Interviewer: What is the target?

Designer: A SET domain-containing protein from Flavobacteriales, possibly just one domain of it. All the structures and binding effects we discuss are computed, not measured.

Interviewer: The target sequence is: MDPDTIPLAEEEFLYTAVSGLPGAGQGLFTAVTLYKDEVIAIFRGERLSLKEAGARADRGLDRYFMELPDGTTLDAMGVQGFAKFANDAKGSSGTVLRNNAVIALDDGGHVCLRAKRRIRVGEEVLCDYGKRYWQRHAE

The starting binder, a 93-residue minibinder, is: MEAEARALAAAQVMKALPEEEREAYKRYLKEEYGVDYEEKVELLEEEVEEFGFGEEAVEELRERVRDMPLRFKFRFLGAVFVLAARKWLEERR

Predicted structure:
Amino acid sequence: MDPDTIPLAEEEFLYTAVSGLPGAGQGLFTAVTLYKDEVIAIFRGERLSLKEAGARADRGLDRYFMELPDGTTLDAMGVQGFAKFANDAKGSSGTVLRNNAVIALDDGGHVCLRAKRRIRVGEEVLCDYGKRYWQRHAE
Amino acid sequence: MEAEARALAAAQVMKALPEEEREAYKRYLKEEYGVDYEEKVELLEEEVEEFGFGEEAVEELRERVRDMPLRFKFRFLGAVFVLAARKWLEERR
Repeated sequence: MDPDTIPLAEEEFLYTAVSGLPGAGQGLFTAVTLYKDEVIAIFRGERLSLKEAGARADRGLDRYFMELPDGTTLDAMGVQGFAKFANDAKGSSGTVLRNNAVIALDDGGHVCLRAKRRIRVGEEVLCDYGKRYWQRHAE
Repeated sequence: MEAEARALAAAQVMKALPEEEREAYKRYLKEEYGVDYEEKVELLEEEVEEFGFGEEAVEELRERVRDMPLRFKFRFLGAVFVLAARKWLEERR
């Protein structure tokens, strides 16, 4: 048994709506209870080497960069998917909302959102993108 | 498939559950969604009955859940209602 894999397509249990974080625009939400360690959504995008990421960052094309543990970067600009709508509660001051998911790898090596605790029906999925993400978006 | 047709199909699949599973699902809906099974299921049937469809959707959902472990079956069917309700509100019905 693989309790971390939900046998549903993402659109069968995820939706977008106005984020509970002030000024964040759209956020990611769940229509089902999600349990710790379950894969919520896959980050789609182009995997970049350090050199490729640097070149795009020098041109200001790094808004959707995600730093990965292996030193590579995922560029999610212009791709479809639900995972990119997950906001980071640490990007908004004064909120009572707390991050409930992490960025991780699934069994196939794909970058994903993984629940770090139970996320109830209708709750916003929020994950920590890290300090470098917020340094890029503080402008 | 229209959100209403999918919700009706889910309701029909839920009604066809073995009694033990259906009673467990009623508790699940109340605990996880805060909804009364009889009220919500019956309301959806009334709305979709006006459109006269559902058999293909019912069979599709029945096939989809047939081999699902019970815990995913409940989550799947519950999600159908939540997503249908959201689409209904967006369409301002």

Where is the site?

Designer: It spans the target's loop around Pro7 and Leu8, a short helix bearing Glu12, a strand bearing Tyr15, the stretch from Ala31 to Glu38, and Val121. The binder faces it with helices 2, 4 and 5. Each variant is compared with the parent, the best design so far.

Interviewer: How does binding shift, if at all, with p.Arg86Ile?

Designer: It isn't predicted to shift. The binder's Arg86, on helix 5, packs against the target's Tyr15 and hydrogen-bonds to the backbone of Thr16. Isoleucine keeps only the packing, which suggests that the hydrogen bond is dispensable. The parent stays.

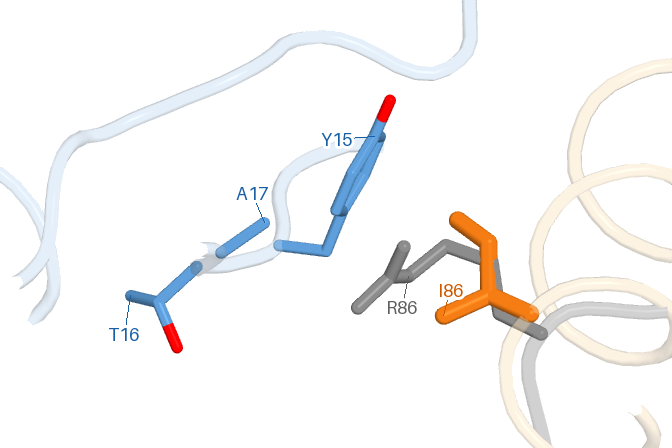
The p.Arg86Ile swap beside target Tyr15, Thr16 and Ala17, with the old side chain gray, the new one orange and target residues blue. Throughout, dashed lines are the polar contacts of just the one model drawn; the text goes by what most predictions agree on, which may be fewer bonds.

Interviewer: What's the binding outcome of p.Glu32Lys/p.Arg64Tyr?

Designer: A large predicted reduction, with no reliable docked structure. In the parent, Glu32 on helix 2 hydrogen-bonds to the target's Thr33, while Arg64 on helix 4 bonds to the backbone of Pro7 and forms a salt bridge with Glu12. Lysine reverses the first charge and tyrosine removes the second. Either could be responsible.

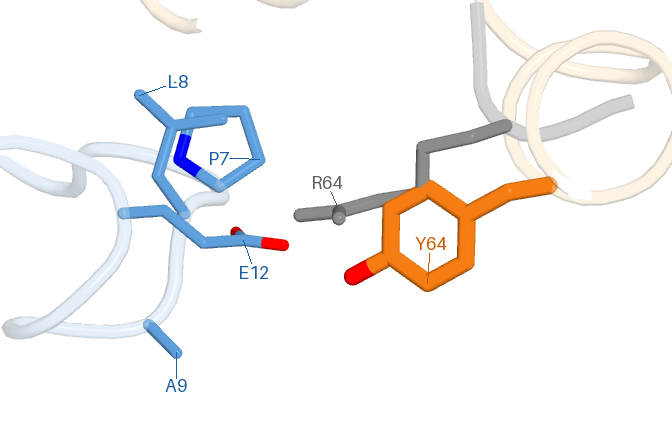
The p.Arg64Tyr swap, overlaid on the parent's pose, near target Pro7, Leu8, Ala9 and Glu12.

Interviewer: Categorise p.Tyr33Phe/p.Leu83Ala: affinity-enhancing, reducing or neutral.

Designer: Strongly affinity-reducing in the prediction, which leaves the binder's placement uncertain. Tyr33 on helix 2 hydrogen-bonds to the backbone of the target's Ala31 and rests on Val121. Leu83 on helix 5 lies against Glu12, Tyr15 and Ala31. Phenylalanine lacks the hydroxyl and alanine has little reach, so a polar link and some packing probably go together.

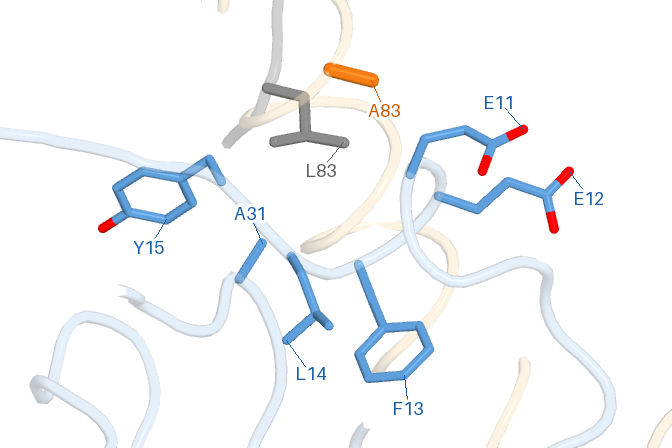
The p.Leu83Ala swap, overlaid on the parent's pose, facing target Glu12, Tyr15 and Ala31.

Interviewer: Does p.Arg6Tyr/p.Tyr33Val bind more tightly or more loosely than the parent?

Designer: Far more loosely, by prediction, and no convincing complex emerges. Arg6 on helix 1 only grazes the target's Glu12. Valine at 33 cannot make tyrosine's hydrogen bond and is much shorter. That makes it the likelier cause, though the pair doesn't separate them.

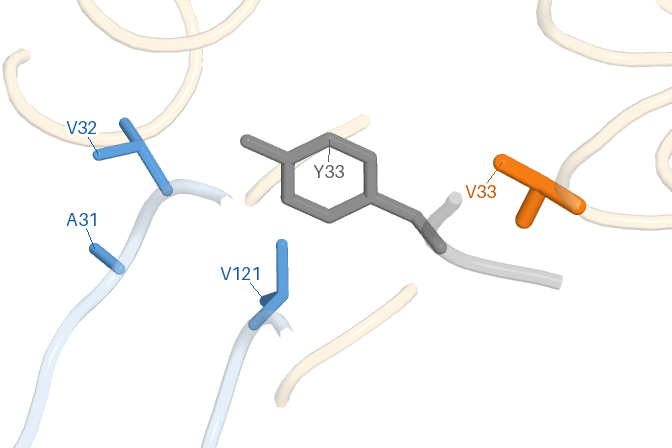
The p.Tyr33Val swap, overlaid on the parent's pose, near target Ala31, Val32 and Val121.

Interviewer: How would p.Val82Phe change the interaction?

Designer: It is expected to strengthen it greatly. Val82 on helix 5 reaches only the target's Ala31, whereas phenylalanine covers Tyr15, Ala31 and Val121. The ring seems to fill a hydrophobic patch that valine leaves partly open, outweighing a lost contact between the binder's Leu83 and the target's Glu12. This becomes the parent.

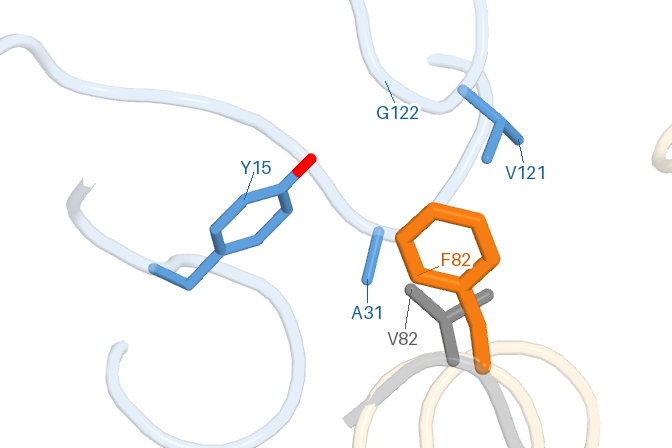
The p.Val82Phe swap among target Tyr15, Ala31, Val121 and Gly122.

Interviewer: Which way does binding shift with p.Arg75Met/p.Phe82Trp?

Designer: Sharply downward in the prediction. Arg75 on helix 5 packs against the target's Val32 and Tyr35, hydrogen-bonds to the backbone of Thr33 and pairs with Glu38. Methionine cannot supply those polar links, and tryptophan may be too large for phenylalanine's place. The binder moves, and neither new residue keeps a stable contact.

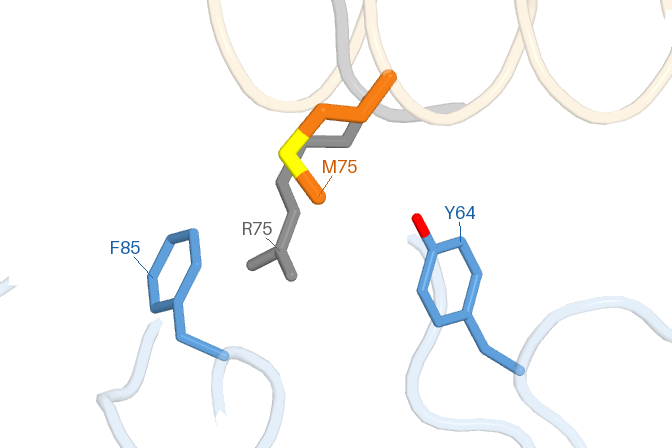
The p.Arg75Met swap, with the old binder overlaid on the new pose, near target Tyr64 and Phe85.

Interviewer: What's the outcome of p.Gly78Tyr?

Designer: A large computed reduction, without a dependable binding position. Gly78 on helix 5 just brushes the target's Ala31. Glycine has no side chain, so I infer that a tyrosine ring crowds the interface or the binder's own helices.

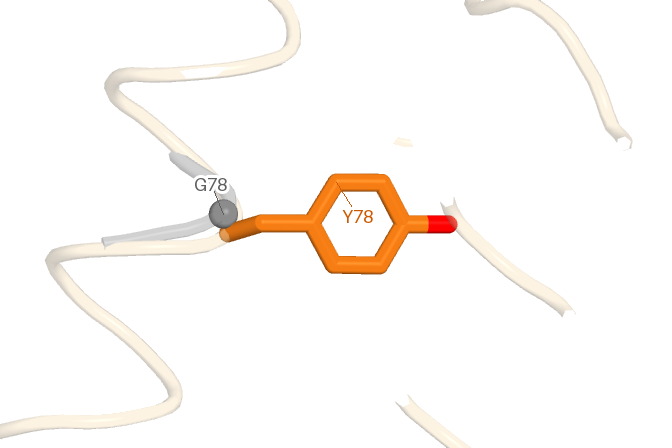
The p.Gly78Tyr swap, with no target residue close enough to be drawn.

Interviewer: How would you categorise p.Arg86Glu?

Designer: Affinity-reducing, as modelled. Glutamate loses the bond to the target's Thr16 and hardly reaches Tyr15. Isoleucine also gives up that bond, without penalty, so the likelier cost is the lost packing, or a negative charge facing an already acidic site.

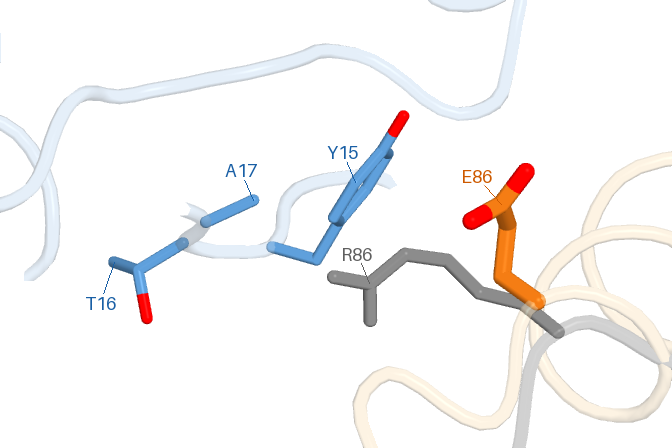
The p.Arg86Glu swap beside target Tyr15, Thr16 and Ala17.

Interviewer: Is binding tighter or looser with p.Phe76His/p.Leu83Phe?

Designer: Much looser in the prediction, with no trustworthy docking. In the parent, Phe76 on helix 5 covers the target's Leu8, and Leu83 meets Tyr15 and Ala31. Histidine is a more polar partner for leucine, and a rigid ring at 83 may not fit beside the binder's Phe82. Their effects can't be separated.

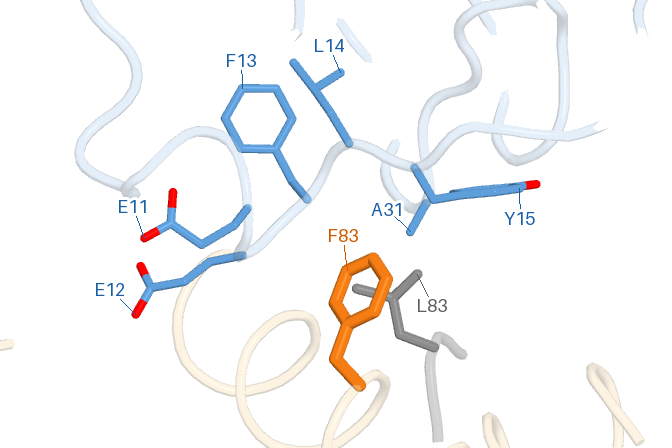
The p.Leu83Phe swap facing target Glu12, Tyr15 and Ala31.

Interviewer: What would p.Tyr33Leu/p.Arg75Asn do to the interaction?

Designer: It is predicted to weaken it severely, leaving the complex poorly defined. Leucine cannot hydrogen-bond to the target's Ala31 backbone, and asparagine is too short and uncharged to reproduce arginine's bridge to Glu38. Two neighbouring polar links are probably lost at once.

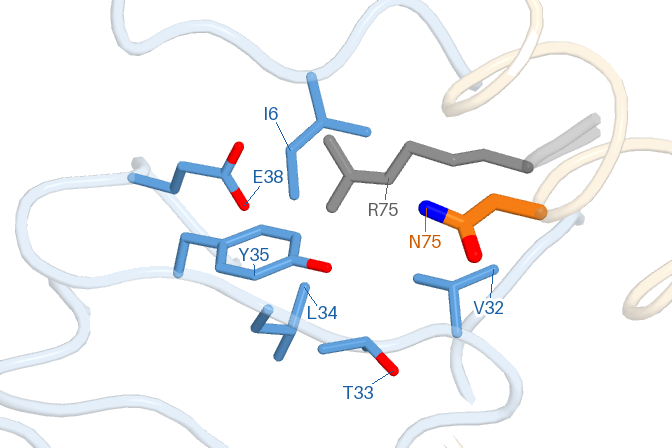
The p.Arg75Asn swap near target Val32, Thr33, Tyr35 and Glu38.

Interviewer: Does binding shift with p.Lys40Ile?

Designer: No shift is predicted. Position 40 lies on the binder's helix 3, where neither lysine nor isoleucine makes lasting contact with the target. The parent stays.

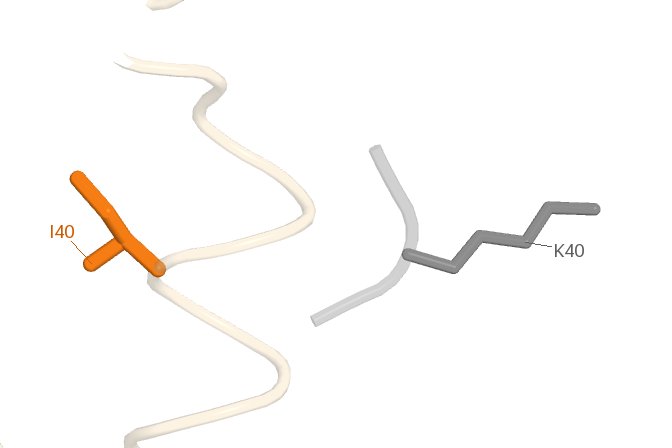
The p.Lys40Ile swap, with the old binder overlaid on the new pose and no target residue close enough to be drawn.

Interviewer: What's the binding outcome of p.Phe72Asp?

Designer: No meaningful computed shift. Aspartate at this helix 5 position touches the target's Pro7, as phenylalanine does, while contact with Tyr35 passes from the binder's Arg75 to Arg71. An aromatic ring appears unnecessary here. The parent is unchanged.

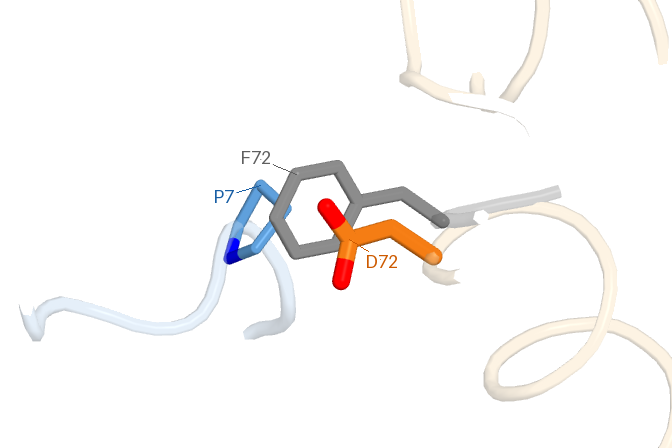
The p.Phe72Asp swap beside target Pro7.

Interviewer: Categorise p.Leu83Met.

Designer: Affinity-neutral, as predicted. Methionine is flexible, hydrophobic and close to leucine in size, which may be why it keeps the contacts with the target's Tyr15 and Ala31. The binder's Arg75 lets go of Tyr35 at no evident cost. Leucine stays.

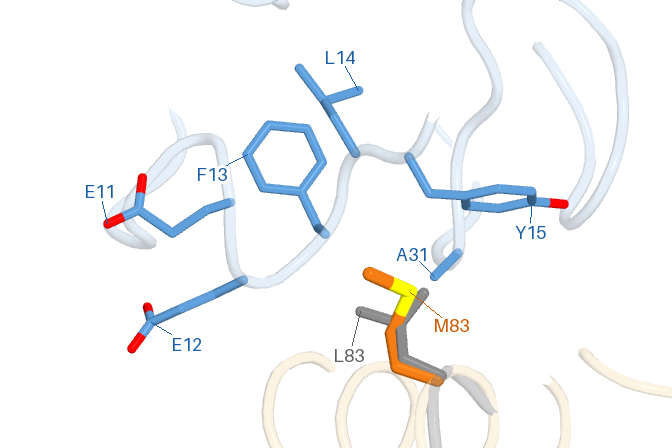
The p.Leu83Met swap facing target Glu12, Tyr15 and Ala31.

Interviewer: Does p.Met68Leu/p.Phe72His bind more tightly or more loosely?

Designer: More tightly, in the prediction. Met68, in a binder loop, only skims the target's Leu8, while leucine there settles against Pro7. His72 keeps phenylalanine's contact with Pro7, and Arg75 loses its contact with Tyr35. Covering the proline with two side chains may explain the gain, but neither swap can be credited alone. Both go into the new parent.

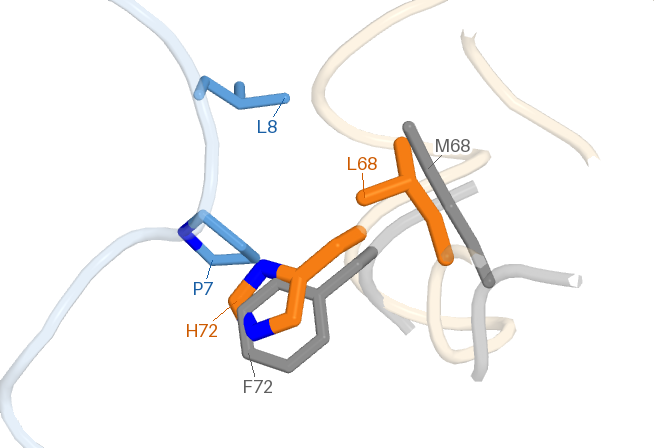
The p.Met68Leu/p.Phe72His swaps near target Pro7 and Leu8.

Interviewer: How would p.Tyr33Ser/p.Leu83Asp change the interaction?

Designer: It is expected to weaken it greatly. Serine loses the bond to the target's Ala31 and scarcely reaches Val121. Aspartate holds neither Tyr15 nor Ala31, as one might expect of a short, charged group on a hydrophobic patch. The binder's Ala79 picks up Ala31, apparently too little to compensate.

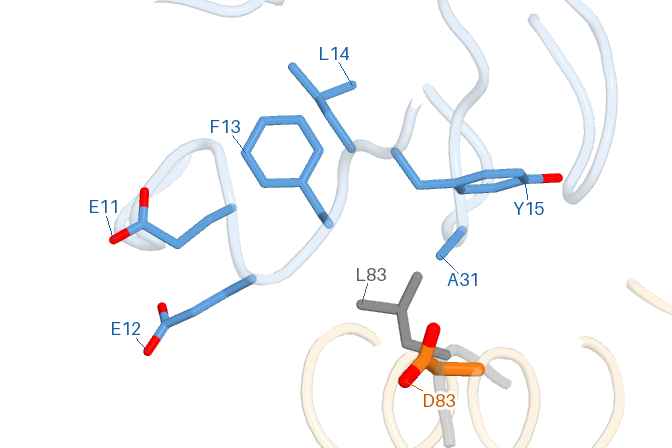
The p.Leu83Asp swap facing target Glu12, Tyr15 and Ala31.

Interviewer: How does binding shift with p.Pro18Ser?

Designer: Steeply downward, as computed. Neither residue at this binder loop position holds onto the target, so direct contacts don't explain it. Elsewhere, Tyr33 and Arg64 lose their hydrogen bonds to the target's backbone and Arg75 leaves Ile6, although contacts form with Val121, Tyr35 and Ala31. Proline's rigidity may help position the helices.

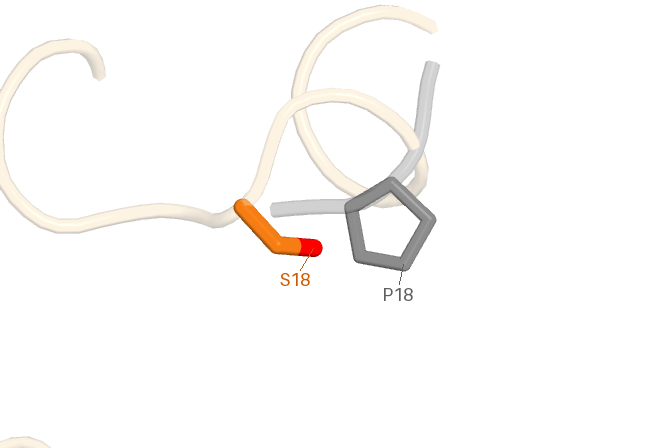
The p.Pro18Ser swap, with the old binder overlaid on the new pose and no target residue close enough to be drawn.

Interviewer: What's the outcome of p.Arg75Glu?

Designer: A large predicted reduction. Arginine packs against the target's Ile6, bonds to the Thr33 backbone and bridges to Glu38. Glutamate only touches Val32, and its charge would repel Glu38. The binder's Arg71 takes up the salt bridge and contacts Tyr35, yet the loss remains, suggesting that the placement of Arg75 matters as well as its charge.

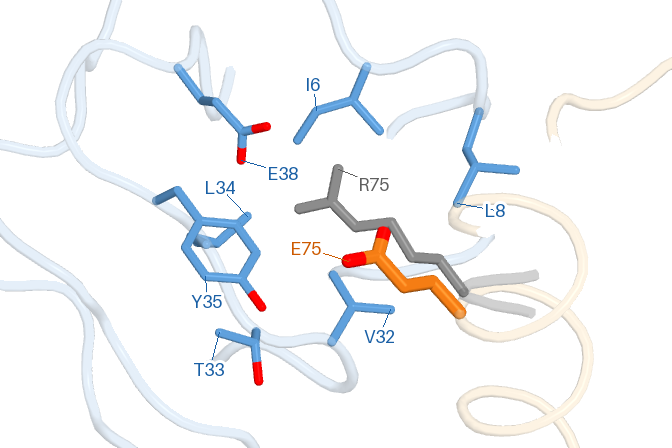
The p.Arg75Glu swap near target Ile6, Val32, Thr33, Tyr35 and Glu38.

Interviewer: Which design comes out best overall?

Designer: The one carrying p.Met68Leu/p.Phe72His/p.Val82Phe. It has a confidently modelled interface and is predicted to bind far better than the start.

Its sequence is: MEAEARALAAAQVMKALPEEEREAYKRYLKEEYGVDYEEKVELLEEEVEEFGFGEEAVEELRERVRDLPLRHKFRFLGAVFFLAARKWLEERR

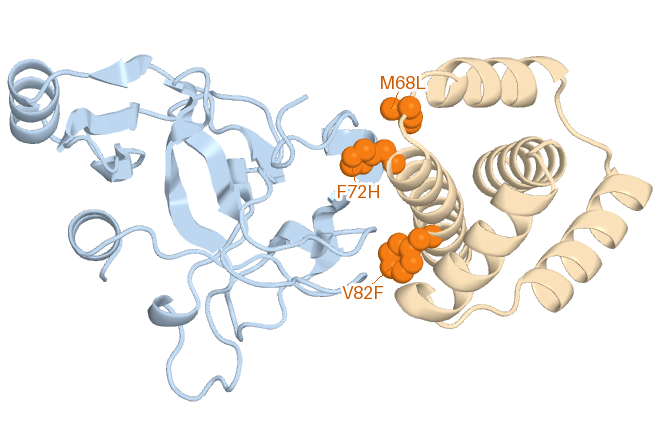
The whole final complex, with the target pale blue, the binder pale orange and side chains that differ from the start as orange spheres.

Interviewer: What does this target want from a binder?

Designer: The predictions favor hydrophobic coverage of the target's Tyr15, Ala31 and Val121: phenylalanine at binder position 82, leucine or methionine at 83, and a side chain at 86 that reaches Tyr15. They also favor Leu68 with His72 over the target's Pro7, and arginine at 75 to engage Thr33 and Glu38.

The binder's Tyr33, Glu32, Arg64 and Phe76 look worth keeping for their hydrogen bonds, salt bridge and packing, though they change only in paired swaps, so their individual importance is uncertain. The predictions argue against glutamate at 75 or 86, a bulky ring at 78, and giving up Pro18, even though it makes no steady contact with the target.